The target is an acyl carrier protein from Micromonospora: MDFENTKSVVMDIAKGLDIDVTKITESGDRFDDLDVDSLTVMDLISRVEVAFGIELPDSALNSIESVSGLVDYVAEATA

The starting binder is an antibody Fv: VH: QVQLQQSGAELMKPGASVKISCKATGYTSTSPFYAWVKQRPGHGLEWIGEIYTKTGYANYNEKFKGKATFTADTSSNTAYMQLSSLTSEDSAVYYCARLELGKKMKIYWGQGTTLTVSS VL: DIQMTQTTSSLSASLGDRVTISCRASQDIYNLLNWYQQKPDGTVKLLIYYANNLYSGVPSRFSGSGSGTDYSLTISNLEQEDIATYFCQQFRKLPLTFGGGTKLEIK

In silico complex, binder last:
């Protein structure tokens, strides 16, 4: 799946979890900066795993701190 | 109010295939997740897997890879599960569940479909 | 895989009682846990989501608690309609897994 489609799907899922995607800028897409708690981040990651048919390893889960980081990982994993 | 209607009970012979449907009405989301769950007496509930209808991608419990195949028809708001190469171990009640995303979780269950596989 | 354990497979209680059903995960699930009710006719409904949030339309006598690996469902003022089997389910990690269920009977 290409990068633009991957980003679109991740953003749709994030929006469905009430993450305010309108606040995302180049410097503002960290989960902490979006006021997204750890419960919602883990839910987002789990939904993304199902939506793309992938399983993120625990090491990736610990290192993904932003929406763009999640998109990048998913795009690479589904390339 | 969202409601899920599953197809009716099935009586099948070993080696056959069956396709169970799960039709949603009254929904407010166009990109839901559909889960499939197996229940046998003495075995509890087993998650077979889940499909995200916007991508068409599915994630299967390893125990059911090669047994179950998920599809969805977004135009009819219907999810399907096909079970292949049926054996007596496939006799169970099968549920679909539809998850609609939101801060308040919304999960709806179908009524169940009883599958009996006997020679 | 994350194993979900409900050590009590069946409970017997009286109308008006307060009962607590336990669920333990084999690793931290970060409150990504739901409780479901399955009535004797097979009908399944969500009761509690994210470990402690009451689902819309569920009576307030139901509550959820816990964190980490240890979770509980509490039913206060037990009523006849609460005869059912109760399942926890984690959704932290695929494959999603259920507890073995706790069947509640009224004596």
């Amino acid at each position: 799946m290409d990068f633009e489609n991957t980003k679109s799907v991740v953003m749709d899922i994030a929006k469905g979890l009430d993450i305010d995607v309108t606040k995302i800028t180049e410097s503002g897409d960290r989960f902490d900066d979006l006021d997204v708690d750890s419960l919602t981040v883990m839910d987002l990651i789990s939904r993304v795993e199902v939506a793309f048919g992938i399983e993120l390893p625990d090491s990736a889960l610990n290192s993904i701190e932003s929406v763009s980081g999640l998109v990048d990982y998913v795009a690479e994993a589904t390339a | 109010q969202v409601q899920l209607q599953q197809s009716g009970a099935e009586l099948m012979k070993p080696g056959a295939s069956v396709k169970i449907s799960c039709k949603a009405t009254g929904y407010t989301s166009t990109s839901p997740f559909y889960a499939w769950v197996k229940q046998r007496p003495g075995h509890g509930l087993e998650w077979i897997g889940e499909i995200y209808t916007k991508t068409g991608y599915a994630n299967y419990n390893e125990k059911f890879k090669g047994k179950a195949t998920f599809t969805a028809d977004t135009s009819s708001n219907t999810a399907y599960m096909q079970l292949s190469s049926l054996t007596s171990e496939d006799s169970a009640v099968y549920y679909c569940a539809r998850l609609e995303l939101g801060k308040k979780m919304k999960i709806y269950w179908g009524q169940g479909t009883t599958l009996t596989v006997s020679s | 895989d994350i194993q979900m354990t409900q050590t009590t497979s069946s409970l017997s209680a009286s109308l008006g009682d307060r009962v607590t059903i336990s669920c333990r995960a084999s690793q931290d699930i970060y409150n990504l846990l739901n409780w479901y009710q399955q009535k004797p006719d097979g009908t399944v409904k969500l009761l509690i989501y994210y470990a402690n949030n009451l689902y819309s339309g569920v009576p307030s006598r139901f509550s959820g608690s816990g964190s980490g690996t240890d979770y509980s469902l509490t039913i206060s003022n037990l009523e006849q309609e609460d005869i059912a089997t109760y399942f926890c389910q984690q959704f932290r990690k695929l494959p999603l897994t259920f507890g073995g269920g706790t069947k509640l009977e009224i004596k």

Binder residues are marked HC (heavy chain) or LC (light chain), and unmarked residues belong to the target. Numbering runs sequentially along each chain and follows no antibody scheme. All structures and binding outcomes here are predictions, with no experimental measurement behind them.

The site is mostly helical. HC loops cover Val9, Asp12, Ile13 and Gly16, along with Arg47, Val50, Ala51 and Phe52. LC loops meet Leu39, Met42, Asp43 and Ser46 and reach toward the acidic Glu49, Glu55 and Asp58. Each design is compared with the reference, the best design so far, beginning with the starting Fv.

Would the LC Y50G/K93R design be preferred over the reference for engaging the target? No; neither is predicted to bind better, so the reference stays. In CDR-L2, LC Tyr50 lies against Leu39 and hydrogen-bonds to Asp43, whereas glycine only grazes Leu39. In CDR-L3, arginine keeps the salt bridge from LC Lys93 to Asp58, adds bridges to Glu49 and Glu55, and hydrogen-bonds to the Leu56 backbone. Its broad charged group suits this acidic patch and may offset the lost ring, though neither substitution is tested alone.

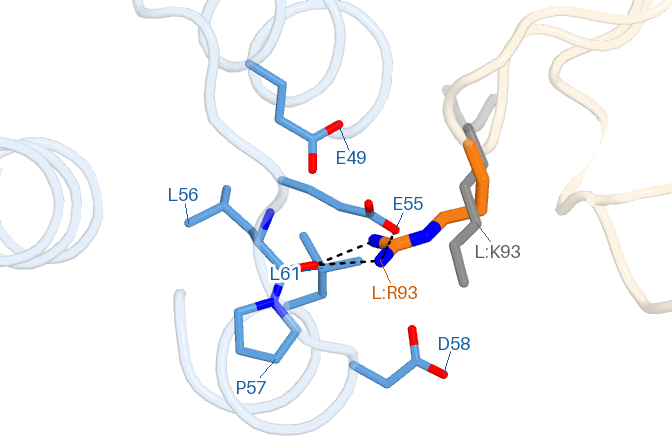
LC K93R near Glu49, Glu55, Leu56 and Asp58, with the old side chain gray, the new one orange and target residues blue. Throughout, dashed lines are the polar contacts of just the one model drawn; the discussion ignores those that don't recur across predictions.

Does HC T55V/LC L32F leave the binder's affinity intact? No, predicted affinity drops. HC Thr55 in CDR-H2 rests on Met1 and Val9, and LC Leu32 in CDR-L1 on Met42 and Asp43. The design cannot be placed reliably on the target, so its new contacts are unknown. Either losing the threonine hydroxyl or adding a bulky ring could be responsible.

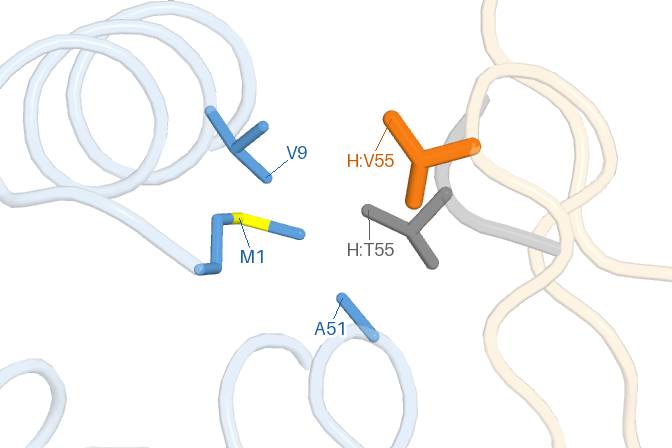
HC T55V near Met1, Val9 and Ala51, with the variant laid onto the reference pose.

Is the effect of HC Y57S/LC Y50S on affinity enhancing, neutral or detrimental? Probably detrimental, according to the prediction. HC Tyr57 in CDR-H2 covers Met1, Ala51 and Phe52, while LC Tyr50 covers Leu39 and Asp43. No dependable pose emerges with the serines. Removing both rings plausibly gives up too much nonpolar contact at once.

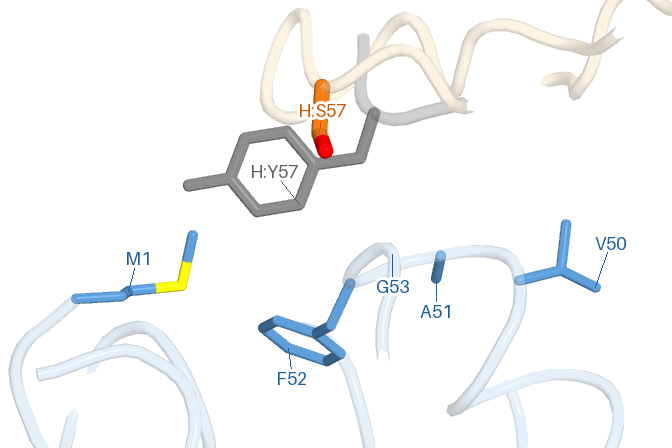
HC Y57S with Met1, Val50, Ala51 and Phe52.

Would LC Y50W hurt the binder's grip on the target? Yes, it is expected to weaken binding. Tryptophan is larger than tyrosine and lacks the hydroxyl available to bond with Asp43. The binding geometry is uncertain, but since glycine was tolerated here alongside LC K93R, poorly fitting bulk is a likelier explanation than the missing hydrogen bond alone.

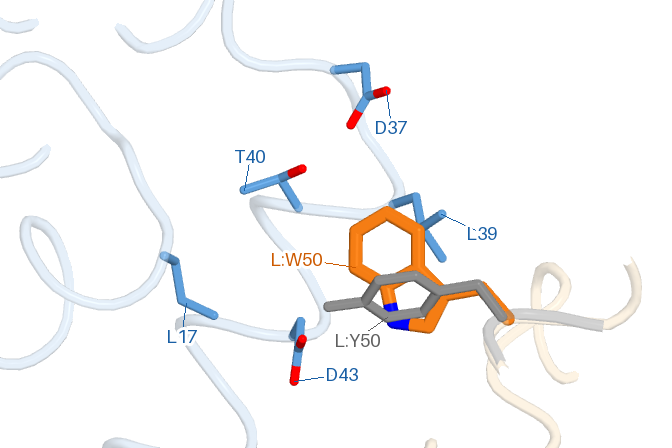
LC Y50W near Leu39 and Asp43, with the variant laid onto the reference pose.

Would HC Y57W/LC L32I be a stronger or a weaker candidate for binding? Weaker, the modelling suggests. A larger ring replaces the tyrosine over Ala51 and Phe52, and a side chain that branches closer to the backbone replaces the leucine over Met42 and Asp43. Both remain hydrophobic, so shape may be the problem, but without a trustworthy pose neither can be singled out.

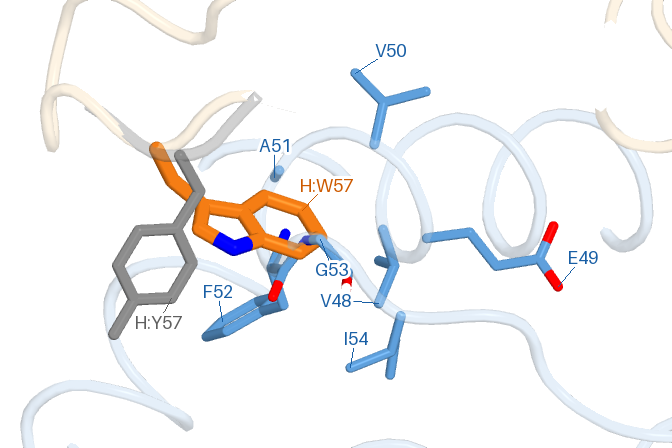
HC Y57W near Val50, Ala51 and Phe52, with the variant laid onto the reference pose.

Does LC F91W make the binder less effective? Yes, it is predicted to bind less well. LC Phe91 in CDR-L3 hydrogen-bonds to Ser46 through its backbone, a contact that a bigger side chain does nothing to supply. The design finds no well-defined placement, perhaps because tryptophan crowds the loop's approach to the helix.

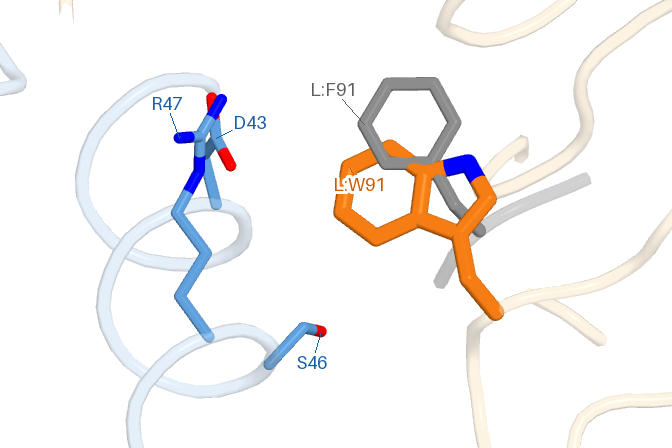
LC F91W with Asp43, Ser46 and Arg47.

Would LC L32K/F91S be preferred over the reference? No, the reference is predicted to bind better. Lysine might seem a good partner for Asp43, but it replaces a leucine that also provides nonpolar contact with Met42. Serine removes the ring from the residue whose backbone meets Ser46. The pose is unresolved, and the separate effects are unknown.

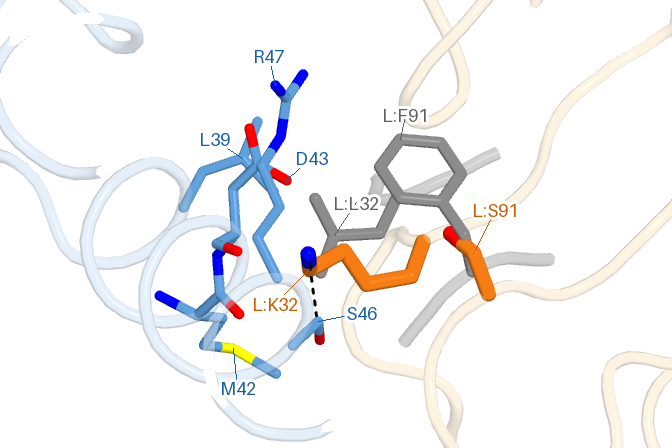
LC L32K/F91S with Leu39, Met42, Asp43, Ser46 and Arg47.

Does HC Y57I/N59P leave affinity unchanged? No, predicted affinity rises greatly, and this design becomes the reference. HC Ile57 keeps the tyrosine's contact with Phe52 while giving up Met1. Nearby in CDR-H2, HC Asn59 only brushed the end of the target helix, whereas proline settles against Val50 and Gly53. Compact nonpolar side chains seem to suit this surface, and proline may also stiffen the loop. The gain belongs to the pair, and it comes despite losing the bond from LC Phe91 to Ser46.

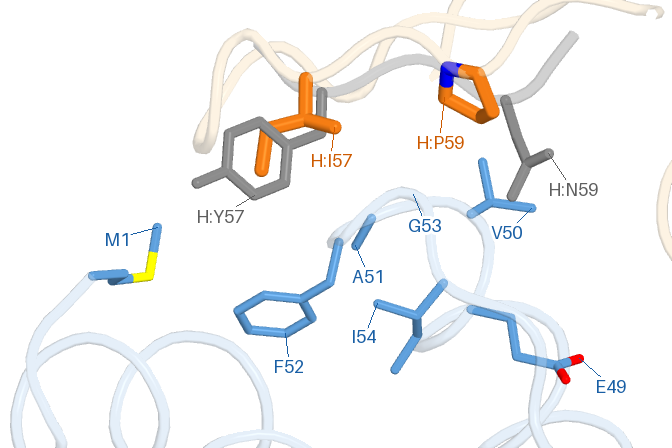
HC Y57I/N59P with Met1, Val50, Ala51, Phe52 and Gly53.

How should HC I57T/G102K be classed: enhancing, neutral or detrimental? Strongly detrimental in the prediction. HC Thr57 still touches Phe52 and also meets Ala51, hydrogen-bonding to its backbone. In CDR-H3, HC Lys102 keeps the glycine's backbone hydrogen bond with Gly16. These contacts do not explain the drop. A polar group beside Phe52, or strain from replacing a flexible glycine, may carry a cost.

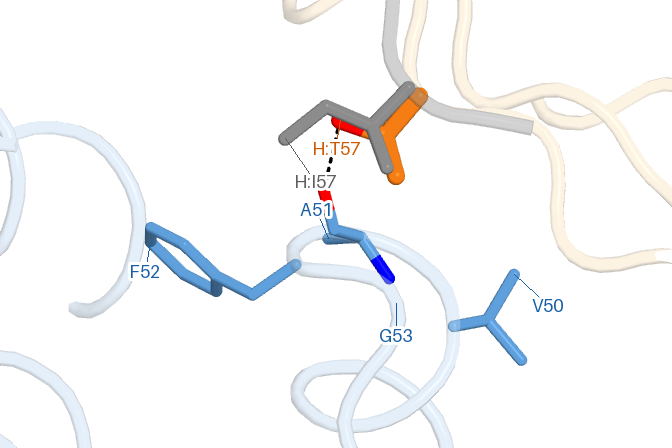
HC I57T with Val50, Ala51, Phe52 and Gly53.

Would LC Q27N/R92H loosen the binder's grip? No, predicted binding holds about steady, and the reference stays. LC position 27 in CDR-L1 makes no lasting target contact either way. In the reference, LC Arg92 lies along Met42 and Leu61, hydrogen-bonds to Ser46 and forms a salt bridge with Glu49; histidine only skims them. Meanwhile LC Lys93 picks up Glu49 and LC Phe91 regains its bond to Ser46, so neighbours may be compensating.

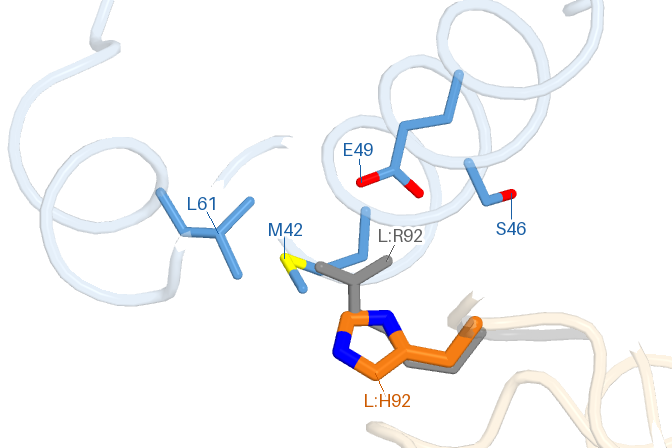
LC R92H with Met42, Ser46, Glu49 and Leu61.

Is LC L32R a stronger or a weaker candidate? Weaker, by the computed comparison. LC Leu32 sits against Leu39, Met42 and Asp43 in the reference. Arginine leaves all of them for Leu61 and forms no salt bridge with Asp43, while HC Thr55 loses a hydrogen bond to the Ala51 backbone. This isolated substitution suggests that leucine's fit matters, consistent with the earlier paired designs containing phenylalanine, isoleucine or lysine here.

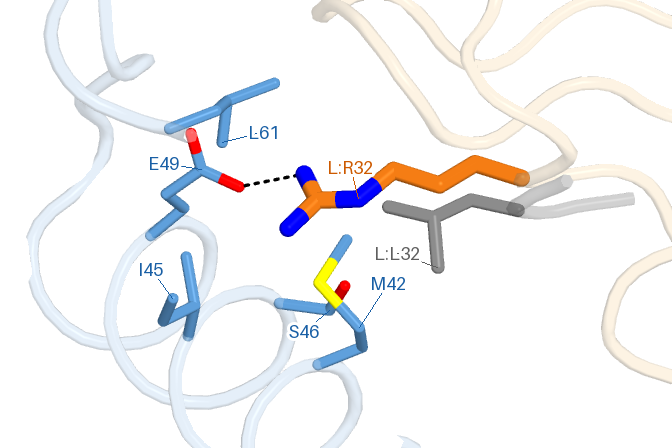
LC L32R with Met42, Ile45, Ser46 and Leu61, with the reference binder laid onto the new pose.

Does LC N31Q/F91G render the binder less effective? No, it is predicted to be more effective, and it becomes the reference. Asparagine and glutamine at LC position 31 in CDR-L1 both just graze Leu39. LC Phe91 was only lightly touching Asp43 and Ser46, and glycine stays in faint contact with Ser46. No new contact accounts for the gain. Removing the ring may let CDR-L3 settle more comfortably, though the glutamine could also contribute.

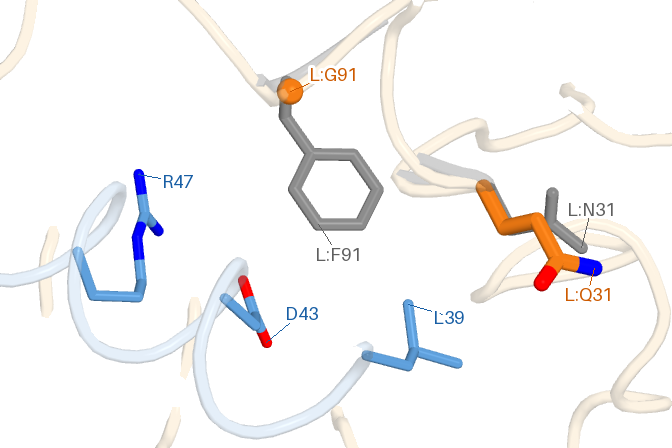
LC N31Q/F91G with Leu39, Asp43 and Arg47.

Would HC E50M/LC G91L be favored over the reference? No, the reference is predicted to bind far better. HC Glu50 in CDR-H2 touches Val50 and forms a salt bridge with Arg47; methionine keeps only the Val50 contact. LC Leu91 adds bulk without engaging Ser46 any better. HC Phe33 also loses Arg47, and HC Tyr52 loses Ile13. Leaving Arg47 without its acidic partner is a plausible cause, as is refilling LC position 91.

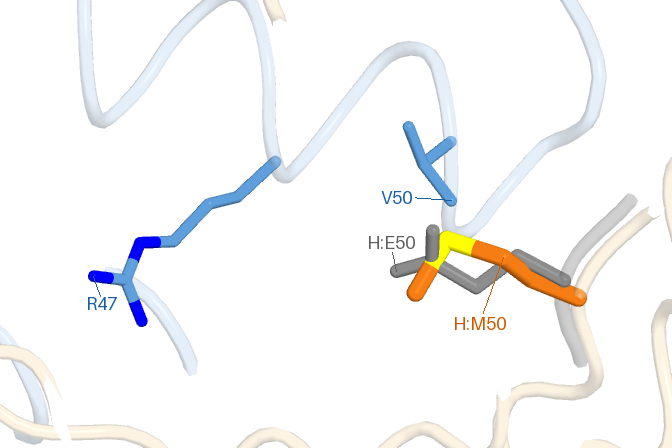
HC E50M with Arg47 and Val50.

Does LC L96F leave affinity where it was? No, predicted affinity increases, and this design becomes the reference. LC Leu96 in CDR-L3 hardly reaches Arg47, whereas phenylalanine rests against Val50. LC Gly91 also gains a backbone hydrogen bond to Ser46 and LC Leu94 meets Glu49, although HC Phe33 loses Ala51. The gain is attributable to this single substitution, whose ring probably fills spare room beside the hydrophobic Val50.

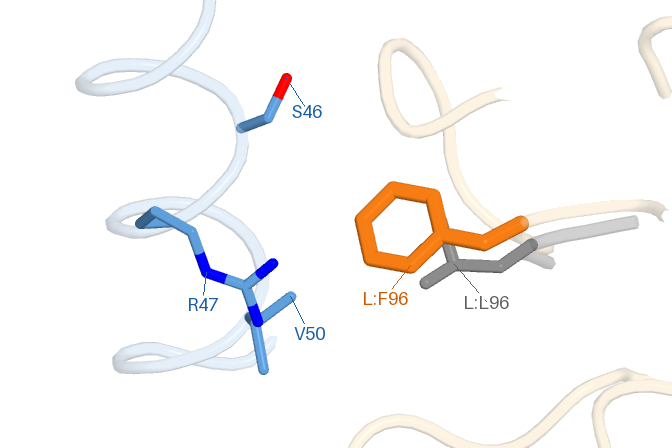
LC L96F with Ser46, Arg47 and Val50.

Is HC Y52W/G102E enhancing, neutral or detrimental? It is predicted to be detrimental. In CDR-H2, tryptophan keeps the contacts of HC Tyr52 with Ile13 and Ala51 and adds Val9, but HC Thr55 loses Met1 and Val9, and HC Ile57 loses Ala51. HC Glu102 no longer makes the glycine's backbone bond to Gly16, though HC Lys103 takes it up. The larger ring may displace its neighbours, or CDR-H3 may need its glycine, which was also replaced in the earlier design with lysine.

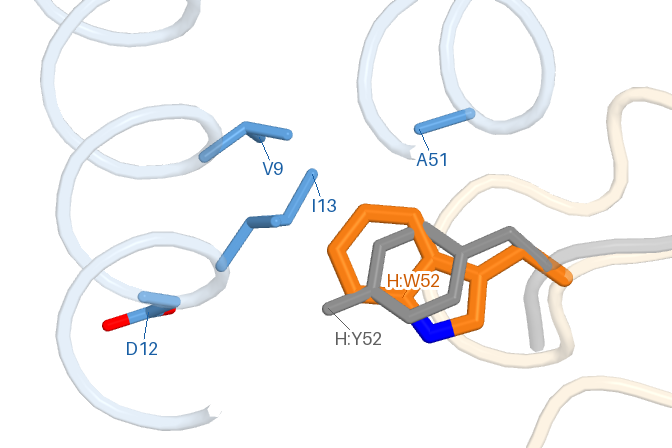
HC Y52W with Val9, Asp12, Ile13 and Ala51.

The best design carries HC Y57I/N59P and LC N31Q/F91G/L96F. It has a confidently modelled interface and is predicted to bind far better than the starting Fv.

Its sequence is: VH: QVQLQQSGAELMKPGASVKISCKATGYTSTSPFYAWVKQRPGHGLEWIGEIYTKTGIAPYNEKFKGKATFTADTSSNTAYMQLSSLTSEDSAVYYCARLELGKKMKIYWGQGTTLTVSS VL: DIQMTQTTSSLSASLGDRVTISCRASQDIYQLLNWYQQKPDGTVKLLIYYANNLYSGVPSRFSGSGSGTDYSLTISNLEQEDIATYFCQQGRKLPFTFGGGTKLEIK

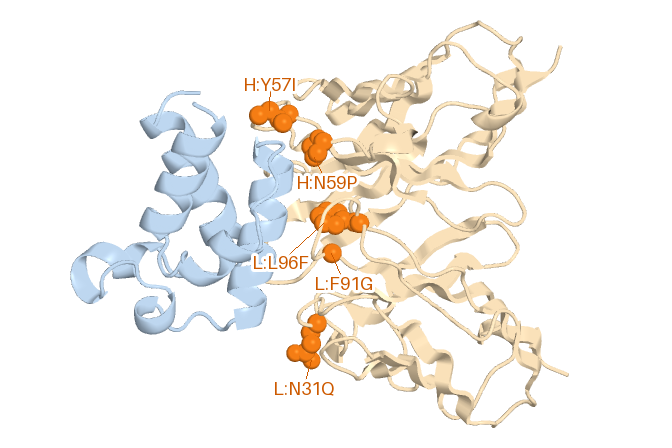
The final complex, with the target pale blue, the binder pale orange and side chains that differ from the start as orange spheres.

Against this target, the predictions favor close nonpolar cover of the stretch from Val50 to Gly53: compact isoleucine and proline at HC 57 and 59, and phenylalanine at LC 96. They favor leucine at LC 32 over Leu39 and Met42, and the retained HC Phe33, Tyr52, Thr55 and Leu101 along the helices. HC Glu50 and Lys54 supply complementary charges to Arg47 and Asp12, while glycines at HC 102 and LC 91 offer backbone hydrogen bonds to Gly16 and Ser46. LC Tyr50 and Arg92 make good contacts but appear replaceable in some combinations.

The predictions disfavor tryptophan at LC 50 or 91 and arginine at LC 32. With less certainty, because the substitutions came in pairs, they also disfavor tryptophan or small polar residues at HC 57, tryptophan at HC 52, charged residues at HC 102, and removing the acidic partner of Arg47.